# A nanobody against a bacterial RES domain protein

The target was a bacterial RES domain-containing protein, possibly a single domain of it, with this sequence: MGEVWSRVSGSFYRAVNPAHQDAALRGSRLAGRYSKPNQRTLYLSSSPEGVDAAMIAHAQGRVDELVLLKFHVEAHNIVDLRDPAVLLVAGVNLAEAVAPWQDIVKNGGEPASWKVRRLEGLGATGLIDPSRKRPGRWHLTLFRWNSADAPRVALD

The binder was a nanobody (VHH), which started from this sequence: QVKLEESGGGLVQAGGSLRLSCAASGRTFSLFDMGWFRQTPGKERELVAAIILGSGVTHYADSVKGRFTISRDNAKSTVYLQMNSLKPEDTAVYYCAANGYSDLSEYWGPGTQVTVSS

Predicted complex (target, then binder):
Amino acid sequence: MGEVWSRVSGSFYRAVNPAHQDAALRGSRLAGRYSKPNQRTLYLSSSPEGVDAAMIAHAQGRVDELVLLKFHVEAHNIVDLRDPAVLLVAGVNLAEAVAPWQDIVKNGGEPASWKVRRLEGLGATGLIDPSRKRPGRWHLTLFRWNSADAPRVALD
Amino acid sequence: QVKLEESGGGLVQAGGSLRLSCAASGRTFSLFDMGWFRQTPGKERELVAAIILGSGVTHYADSVKGRFTISRDNAKSTVYLQMNSLKPEDTAVYYCAANGYSDLSEYWGPGTQVTVSS
């Protein structure tokens, strides 16, 4: 009904072990910002810099244990949490969505960001949130991909 | 710069037990959770079990619940998968995986074969 949906087309980035590049599109089934364990989720960055995990080294392929992969993505039904009008319609509190989540999960709690996943039940195939570490950059999180009526993700 | 290395795979008869180990080395303080996946030819990898390293909270696939137990030894940066009451359908390559505190990085081991004969 409301126009909360966005389309995304472009290049996105994810780091993986060199030995397992073929598994890069499997997605995460471990806990993440918008995923409980076993909620299949693909986390992508809009920029190579946004992929830098715990390393001071840049994501230009100089991370010792990881290779930066570039994907082409064509997606629809994406909820863009950077847009205040979308936040209002979707009922999402951005501060809660981007708040630190790891310590809460580490201590056995449920971070507020997990509640954002309800958007999948409303028809979202993914979401965009702003990068806290890289102003002007953003992340793309996909709840499903490469299936019928889902976003397309291909290695460039 | 984290390396994961699985061990403990092999051939076992149905009804038997096997214990897999995954040792993490390098910057292991940066790891948030670890888990075990398995893959048979022609199928996607499936999650078997996962553990949050800090809290010890676990998750299991329905197909292994009650038979498999994941555990951790944080002092050794190692997780274990105790596999009991093994069935031929548990035959697969088992991979250890870990996420860092960033959602955008993941680590995988090279895998270890488990073969359950009837």

The site on the target combined strands (Tyr13 to Val16, Tyr43 to Ser45), a loop running from Gly27 to Arg33, and helical stretches around Ala54 and from Trp101 to Asn107. Residues are numbered sequentially along each chain, with no antibody numbering scheme, and all mutations were in the binder.

The structures were computer models, and the effects on binding were predicted by scoring them, with nothing measured. Each variant was made from the best design so far and compared with it. The starting design could not be placed on the target with confidence.

## CDR1 and the base of CDR2

Ala50Asp, in CDR2, scored below the starting design and was dropped. Neither version had a dependable placement on the target, so there were no contacts to explain what went against the added negative charge.

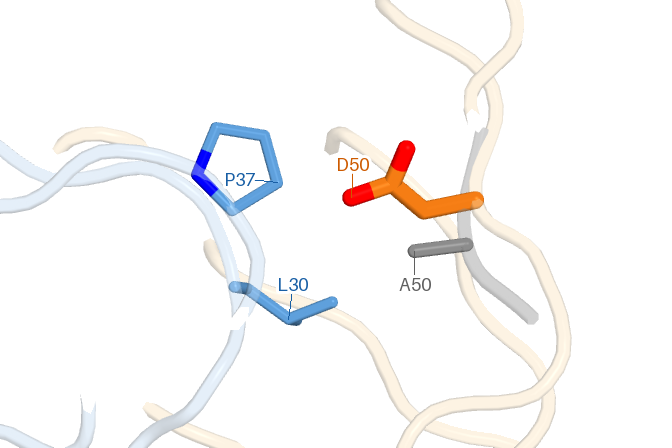
Ala50Asp with target Leu30 and Pro37, showing the old side chain in gray, the new one in orange and target residues in blue, as in all close-ups. In every panel, a dashed line is a polar contact in that particular model; a bond that most other predictions lack is treated as absent in the text.

Asp33Glu, in CDR1, scored above the starting design and became the best design so far. The nanobody now had a defined position, in which Glu33 lay against target Leu30 and hydrogen-bonded to the backbone of target Ala31. Glutamate carries the same charge as aspartate on a side chain one carbon longer. That extra reach probably let it meet the loop's backbone while its nonpolar stem touched the leucine.

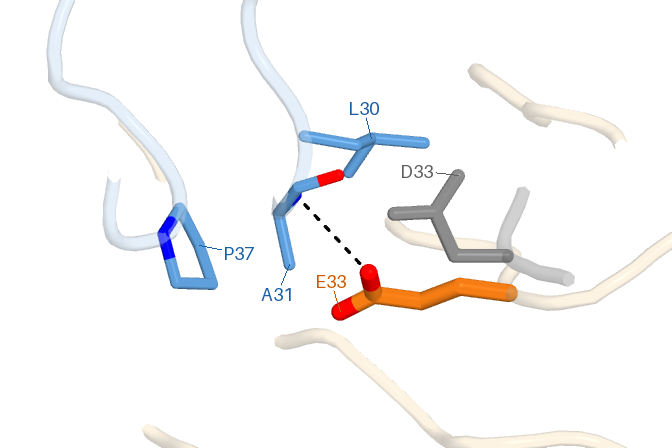
Asp33Glu with target Leu30, Ala31 and Pro37.

## CDR3 and the helix around target Ala54

Ser102Ala, in CDR3, scored about level with the best design so far and was not kept. The serine had made no consistent contact with the target, whereas the alanine rested against target Met55. A methyl group is a reasonable neighbor for methionine, but so small a contact apparently added little.

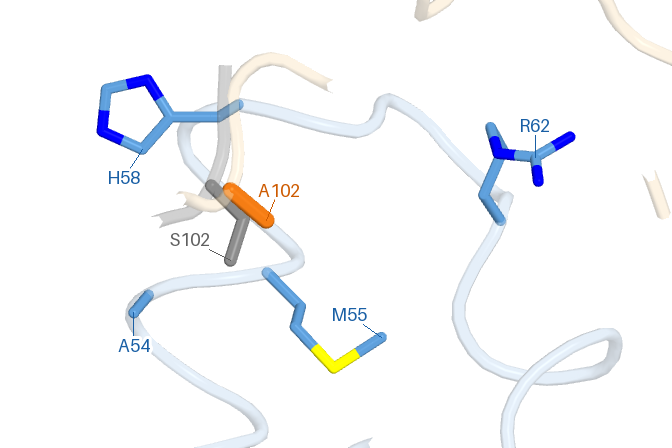
Ser102Ala with target Ala54, Met55, His58 and Arg62.

With Ser105Met, also in CDR3, the score rose above the best design so far, and the mutation was carried forward. Ser105 had lacked a regular partner, while methionine reached target Ala15, Ala54 and Leu66. A long, flexible, nonpolar side chain suits such a hydrophobic patch, and covering it was a likely source of the gain.

Contacts shifted elsewhere too. Binder Arg45 moved away from the like charge of target Arg26 and traded a hydrogen bond with target Arg29 for one with His20. Binder Ser55 gained a backbone-to-backbone hydrogen bond with target Lys106 and a contact with Asn107, while binder Leu47 lost touch with target Pro37.

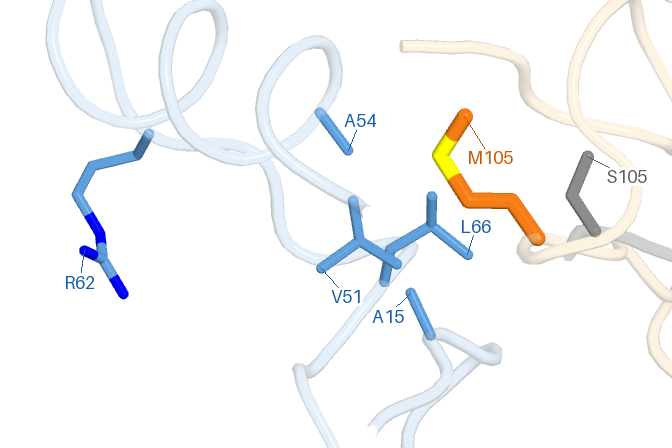
Ser105Met with target Ala15, Val51, Ala54, Arg62 and Leu66.

## CDR2 and the middle of CDR3

Gly54Ser, in CDR2, came in below the best design so far and was set aside. Glycine had only grazed target Lys106, and serine pressed more fully against it. Binder Gln1 also gained a contact with target Glu65, but the neighboring binder Ser55 lost both its backbone hydrogen bond with target Lys106 and its contact with Asn107. Glycine permits backbone angles that other residues resist, so adding a side chain may have disturbed this turn.

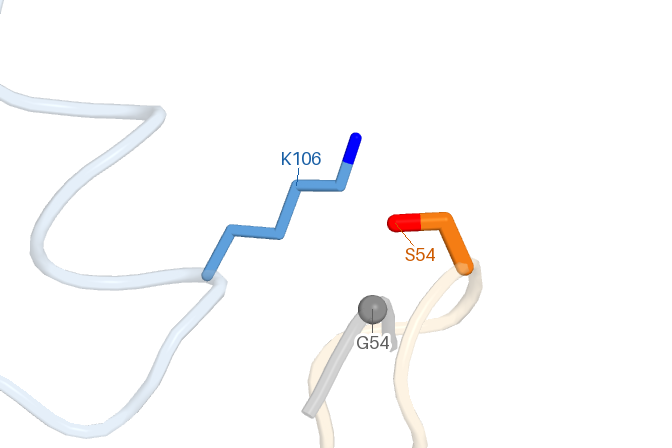
Gly54Ser with target Lys106.

Glu106Leu, in CDR3, scored below the best design so far and was discarded. The glutamate had formed a salt bridge with target Arg14 and a backbone-to-backbone hydrogen bond with target Ala15. Leucine kept neither and merely brushed its surroundings, including target Arg14, Val16 and Leu30. Faint nonpolar contacts were probably a poor exchange for specific polar ones, even with a new contact between binder Leu47 and target Arg29.

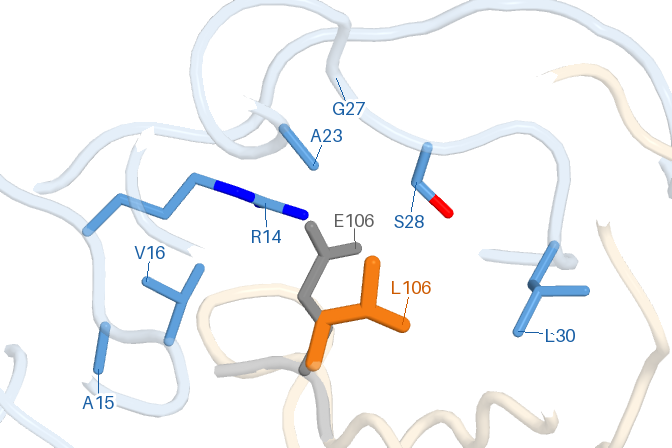
Glu106Leu with target Arg14, Ala15, Val16, Ala23, Gly27, Ser28 and Leu30.

The pair Ser55Tyr + Met105Trp, in CDR2 and CDR3 respectively, fell far below the best design so far and was not kept. Ser55 had sat against target Lys106 and Asn107, and Met105 against target Ala15, Ala54 and Leu66. With both replaced by large aromatic residues, the nanobody no longer had a reliable placement. Crowding was plausible at either position, but neither mutation was tried alone, so the loss could not be assigned to one.

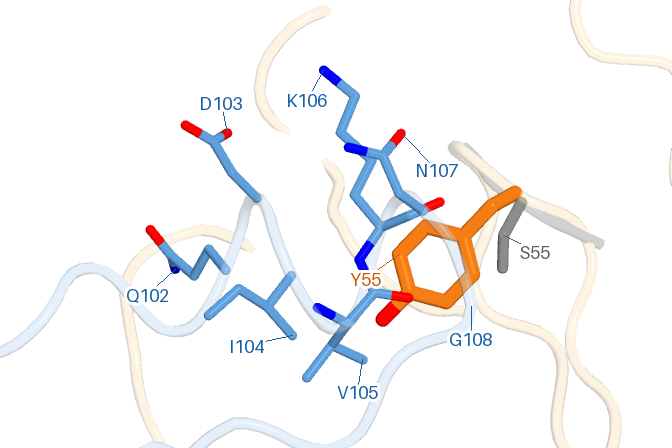
Ser55Tyr, with the variant laid onto the earlier design's pose, beside target residues Gln102 to Gly108.

Leu104Tyr, in CDR3, scored far below the best design so far and was dropped. Leu104 had nestled among target Tyr43, Leu44, Ser45 and Val51, while its backbone hydrogen-bonded to that of target Ala15. The tyrosine variant could not be positioned with confidence. A longer, rigid ring ending in a hydroxyl group probably did not fit the space that leucine had filled, and a misfit here could have disrupted the backbone pairing as well.

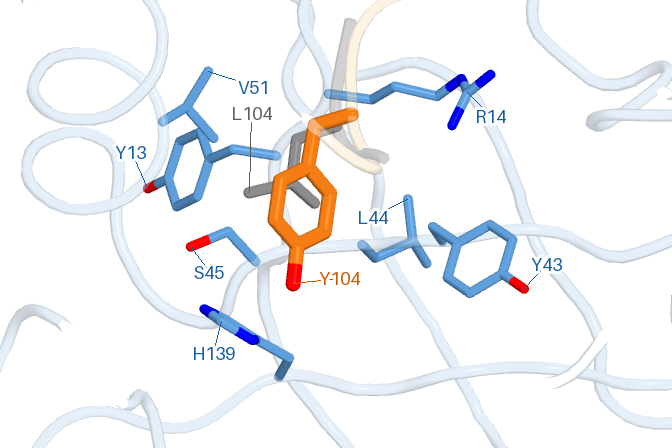
Leu104Tyr with target Tyr13, Arg14, Tyr43, Leu44, Ser45, Val51 and His139.

For Ile52Leu, in CDR2, the score was below the best design so far, and isoleucine stayed. Both side chains lay against target Val105, and the only other difference was a new contact between binder Gln1 and target Glu65. The contacts did not explain the decline. The two residues have the same size but branch at different carbons, which may have mattered to the shape of the loop.

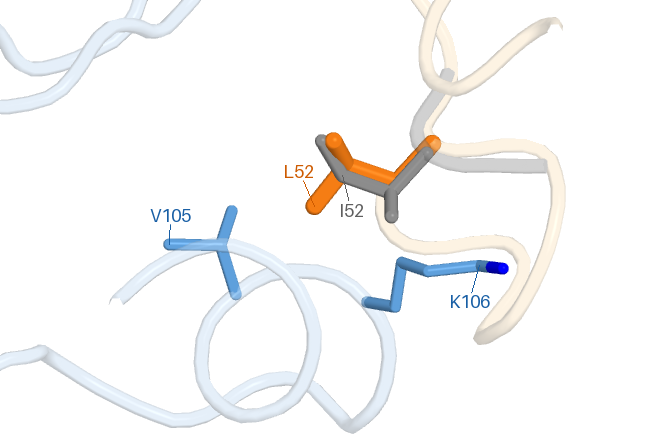
Ile52Leu with target Val105 and Lys106.

## Along CDR3, facing the target's strands and loops

Asn99Asp, at the start of CDR3, landed far below the best design so far and was discarded. Asn99 had touched target Leu30 and hydrogen-bonded to the backbone of target Ala31, and with aspartate the model gave no trustworthy arrangement of the two chains. The residues are nearly identical in shape, but aspartate is negative and its side chain cannot donate a hydrogen bond. It may have lost the bond to Ala31, or repelled binder Glu33, which contacted the same target residues.

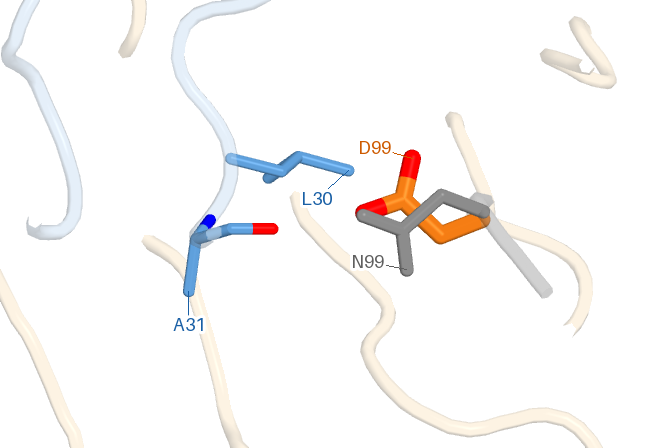
Asn99Asp with target Leu30 and Ala31.

Asp103Thr + Glu106Leu, both in CDR3, scored far below the best design so far, and neither was carried forward. Asp103 had hydrogen-bonded through its backbone to target Arg14 and through its side chain to the backbone of target Arg33, while lying against target Tyr43. Glu106 had supplied the salt bridge with target Arg14. Without the two acids, no dependable placement remained. Glu106Leu alone had done less harm, which suggested that Thr103 added to the damage, at least in this combination.

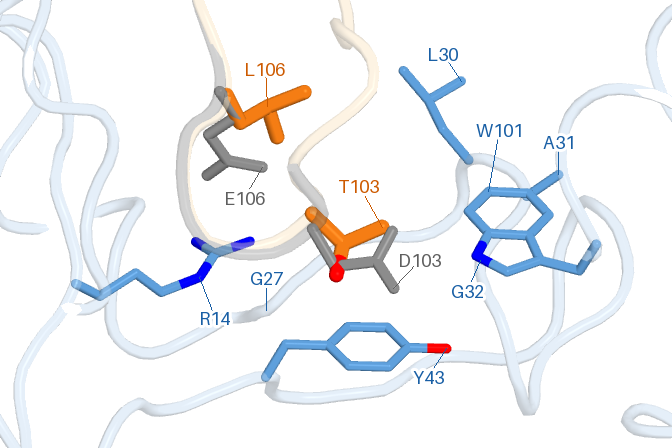
Asp103Thr + Glu106Leu with target Arg14, Gly27, Leu30, Ala31, Gly32, Tyr43 and Trp101.

Asn99Lys + Tyr107Asp, at opposite ends of CDR3, scored far above the best design so far, and both mutations were carried forward. Lys99 kept the asparagine's contact with target Leu30 and its hydrogen bond to the backbone of Ala31. Tyr107 had rested on target Leu66, whereas Asp107 touched and hydrogen-bonded to target Asn17.

Elsewhere, binder Ser30 gained hydrogen bonds to the backbone of target His58. Binder Phe32 lost its contact with target Lys106, and binder Ser55 lost its backbone-to-backbone bond with that residue. Binder Arg45 left target His20 and again approached target Arg26. With so much changing, this variant alone could not show which mutation was responsible.

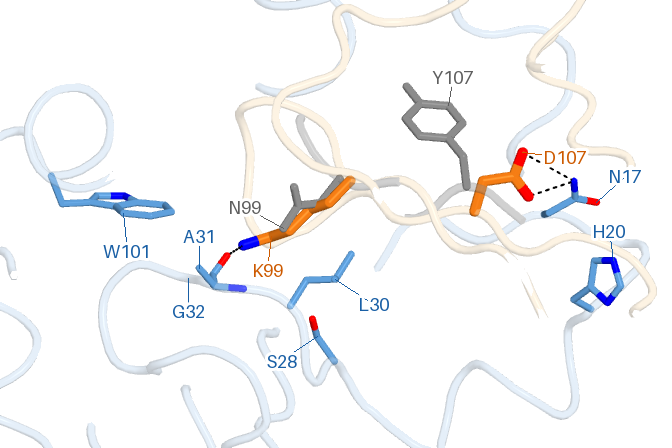
Asn99Lys + Tyr107Asp with target Asn17, His20, Ser28, Leu30, Ala31, Gly32 and Trp101.

Ser55Ala + Glu106Pro, in CDR2 and CDR3, dropped far below the best design so far and was set aside. Ser55 had been touching target Lys106 and hydrogen-bonding to its backbone. Glu106 had held its salt bridge with target Arg14 and a hydrogen bond to target Ser28. The new side chains could make none of those polar bonds, and proline also restricts the backbone. The nanobody's placement became uncertain, and either mutation or both could have been the cause.

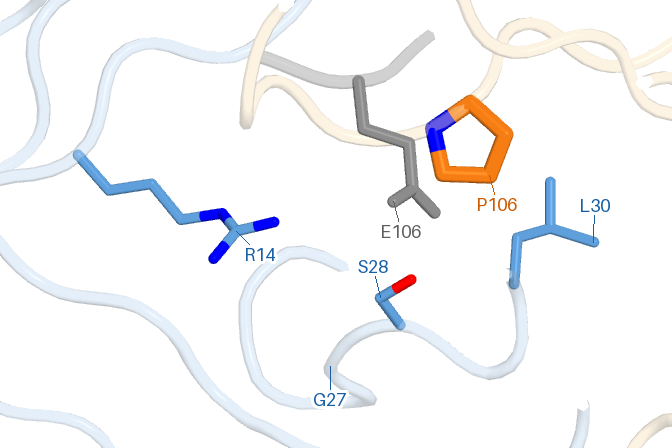
Glu106Pro with target Arg14, Gly27, Ser28 and Leu30.

Asp107Tyr, which restored the original CDR3 residue, scored above the best design so far and took its place. The hydrogen bond with target Asn17 gave way to the earlier contact with target Leu66, a nonpolar partner well suited to an aromatic ring. Binder Phe32 regained target Lys106, and binder Glu44 formed a salt bridge with target Arg26. Two like-charge encounters disappeared, binder Arg27 with target Arg62 and binder Arg45 with target Arg26, although binder Ser30 lost its backbone-to-backbone bond with target His58.

This variant also separated the earlier pair. It differed from the design preceding that pair only by Asn99Lys, so the large gain belonged to the lysine. Since lysine and asparagine had the same partners, the reason had to be inferred: a positive hydrogen-bond donor may have suited both the target backbone and the nearby binder Glu33, which would also fit the poor result with aspartate.

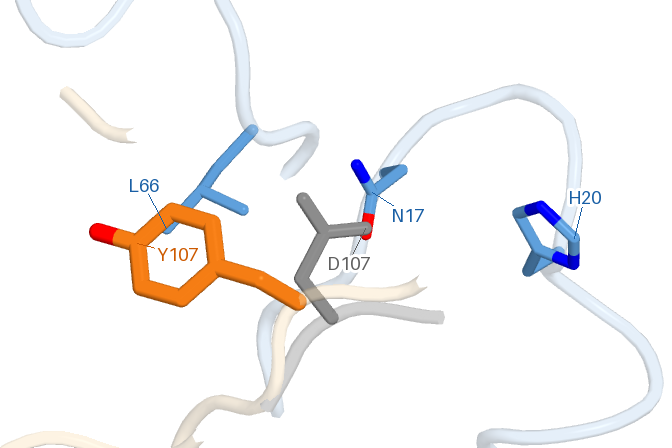
Asp107Tyr with target Asn17, His20 and Leu66.

Asp103Pro, in CDR3, scored far below the best design so far and was not kept. Proline still lay against target Tyr43, but the hydrogen bonds with target Arg14 and Arg33 and the contact with Gly32 were gone. Binder Met105 also lost target Ala15, while binder Ser55 gained a contact with target Asn107. Proline has no polar side chain and stiffens the backbone, so it probably both removed an anchor and shifted the neighboring residues.

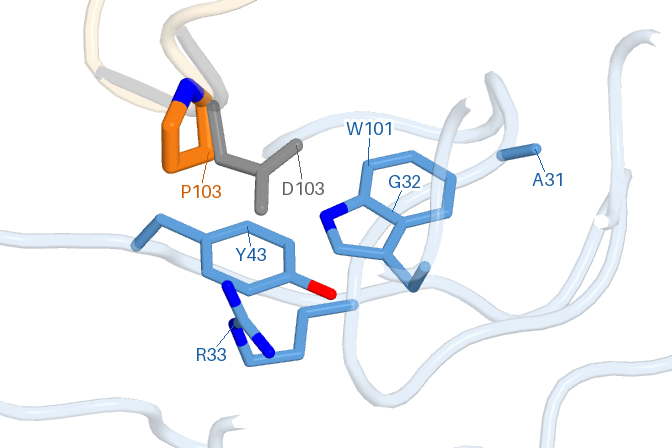
Asp103Pro with target Ala31, Gly32, Arg33, Tyr43 and Trp101.

## The whole interface

The best design overall carried Asp33Glu + Asn99Lys + Ser105Met. It scored far above the starting design, and its interface was predicted with confidence.

Its sequence was: QVKLEESGGGLVQAGGSLRLSCAASGRTFSLFEMGWFRQTPGKERELVAAIILGSGVTHYADSVKGRFTISRDNAKSTVYLQMNSLKPEDTAVYYCAAKGYSDLMEYWGPGTQVTVSS

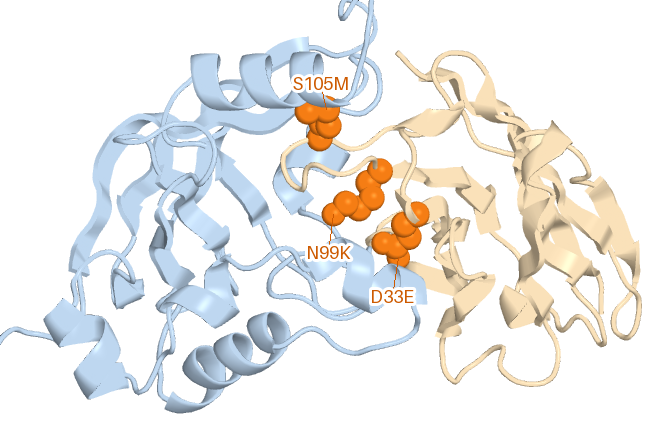
The whole final complex, with the target in pale blue, the binder in pale orange and the side chains that differ from the start as orange spheres.

The predictions favored a binder that engaged the target's Leu30 and Ala31 with two long, polar side chains, Glu33 and Lys99, each touching the leucine and hydrogen-bonding to the alanine's backbone. Aspartate did worse at both positions.

CDR3 carried much of the remaining interface. The models preferred aspartate at binder position 103, bonded to target Arg14 and Arg33, and leucine at 104, fitted between target Tyr43 and Val51 with its backbone paired to Ala15. They favored a flexible hydrophobic side chain at 105, where methionine covered target Ala15, Ala54, Met55 and Leu66, and tyrosine over aspartate at 107, also against Leu66. Glutamate was preferred at 106, where it hydrogen-bonded to target Ser28 in the final model, although its earlier salt bridge with Arg14 was no longer seen.

Against the target's Val105 and Lys106, the predictions favored keeping binder Ile52, Gly54 and Ser55, though position 55 was only changed in pairs. They argued against removing the acids at binder positions 103 and 106, putting proline into that stretch, placing a negative charge at 99, or enlarging Leu104 to an aromatic ring.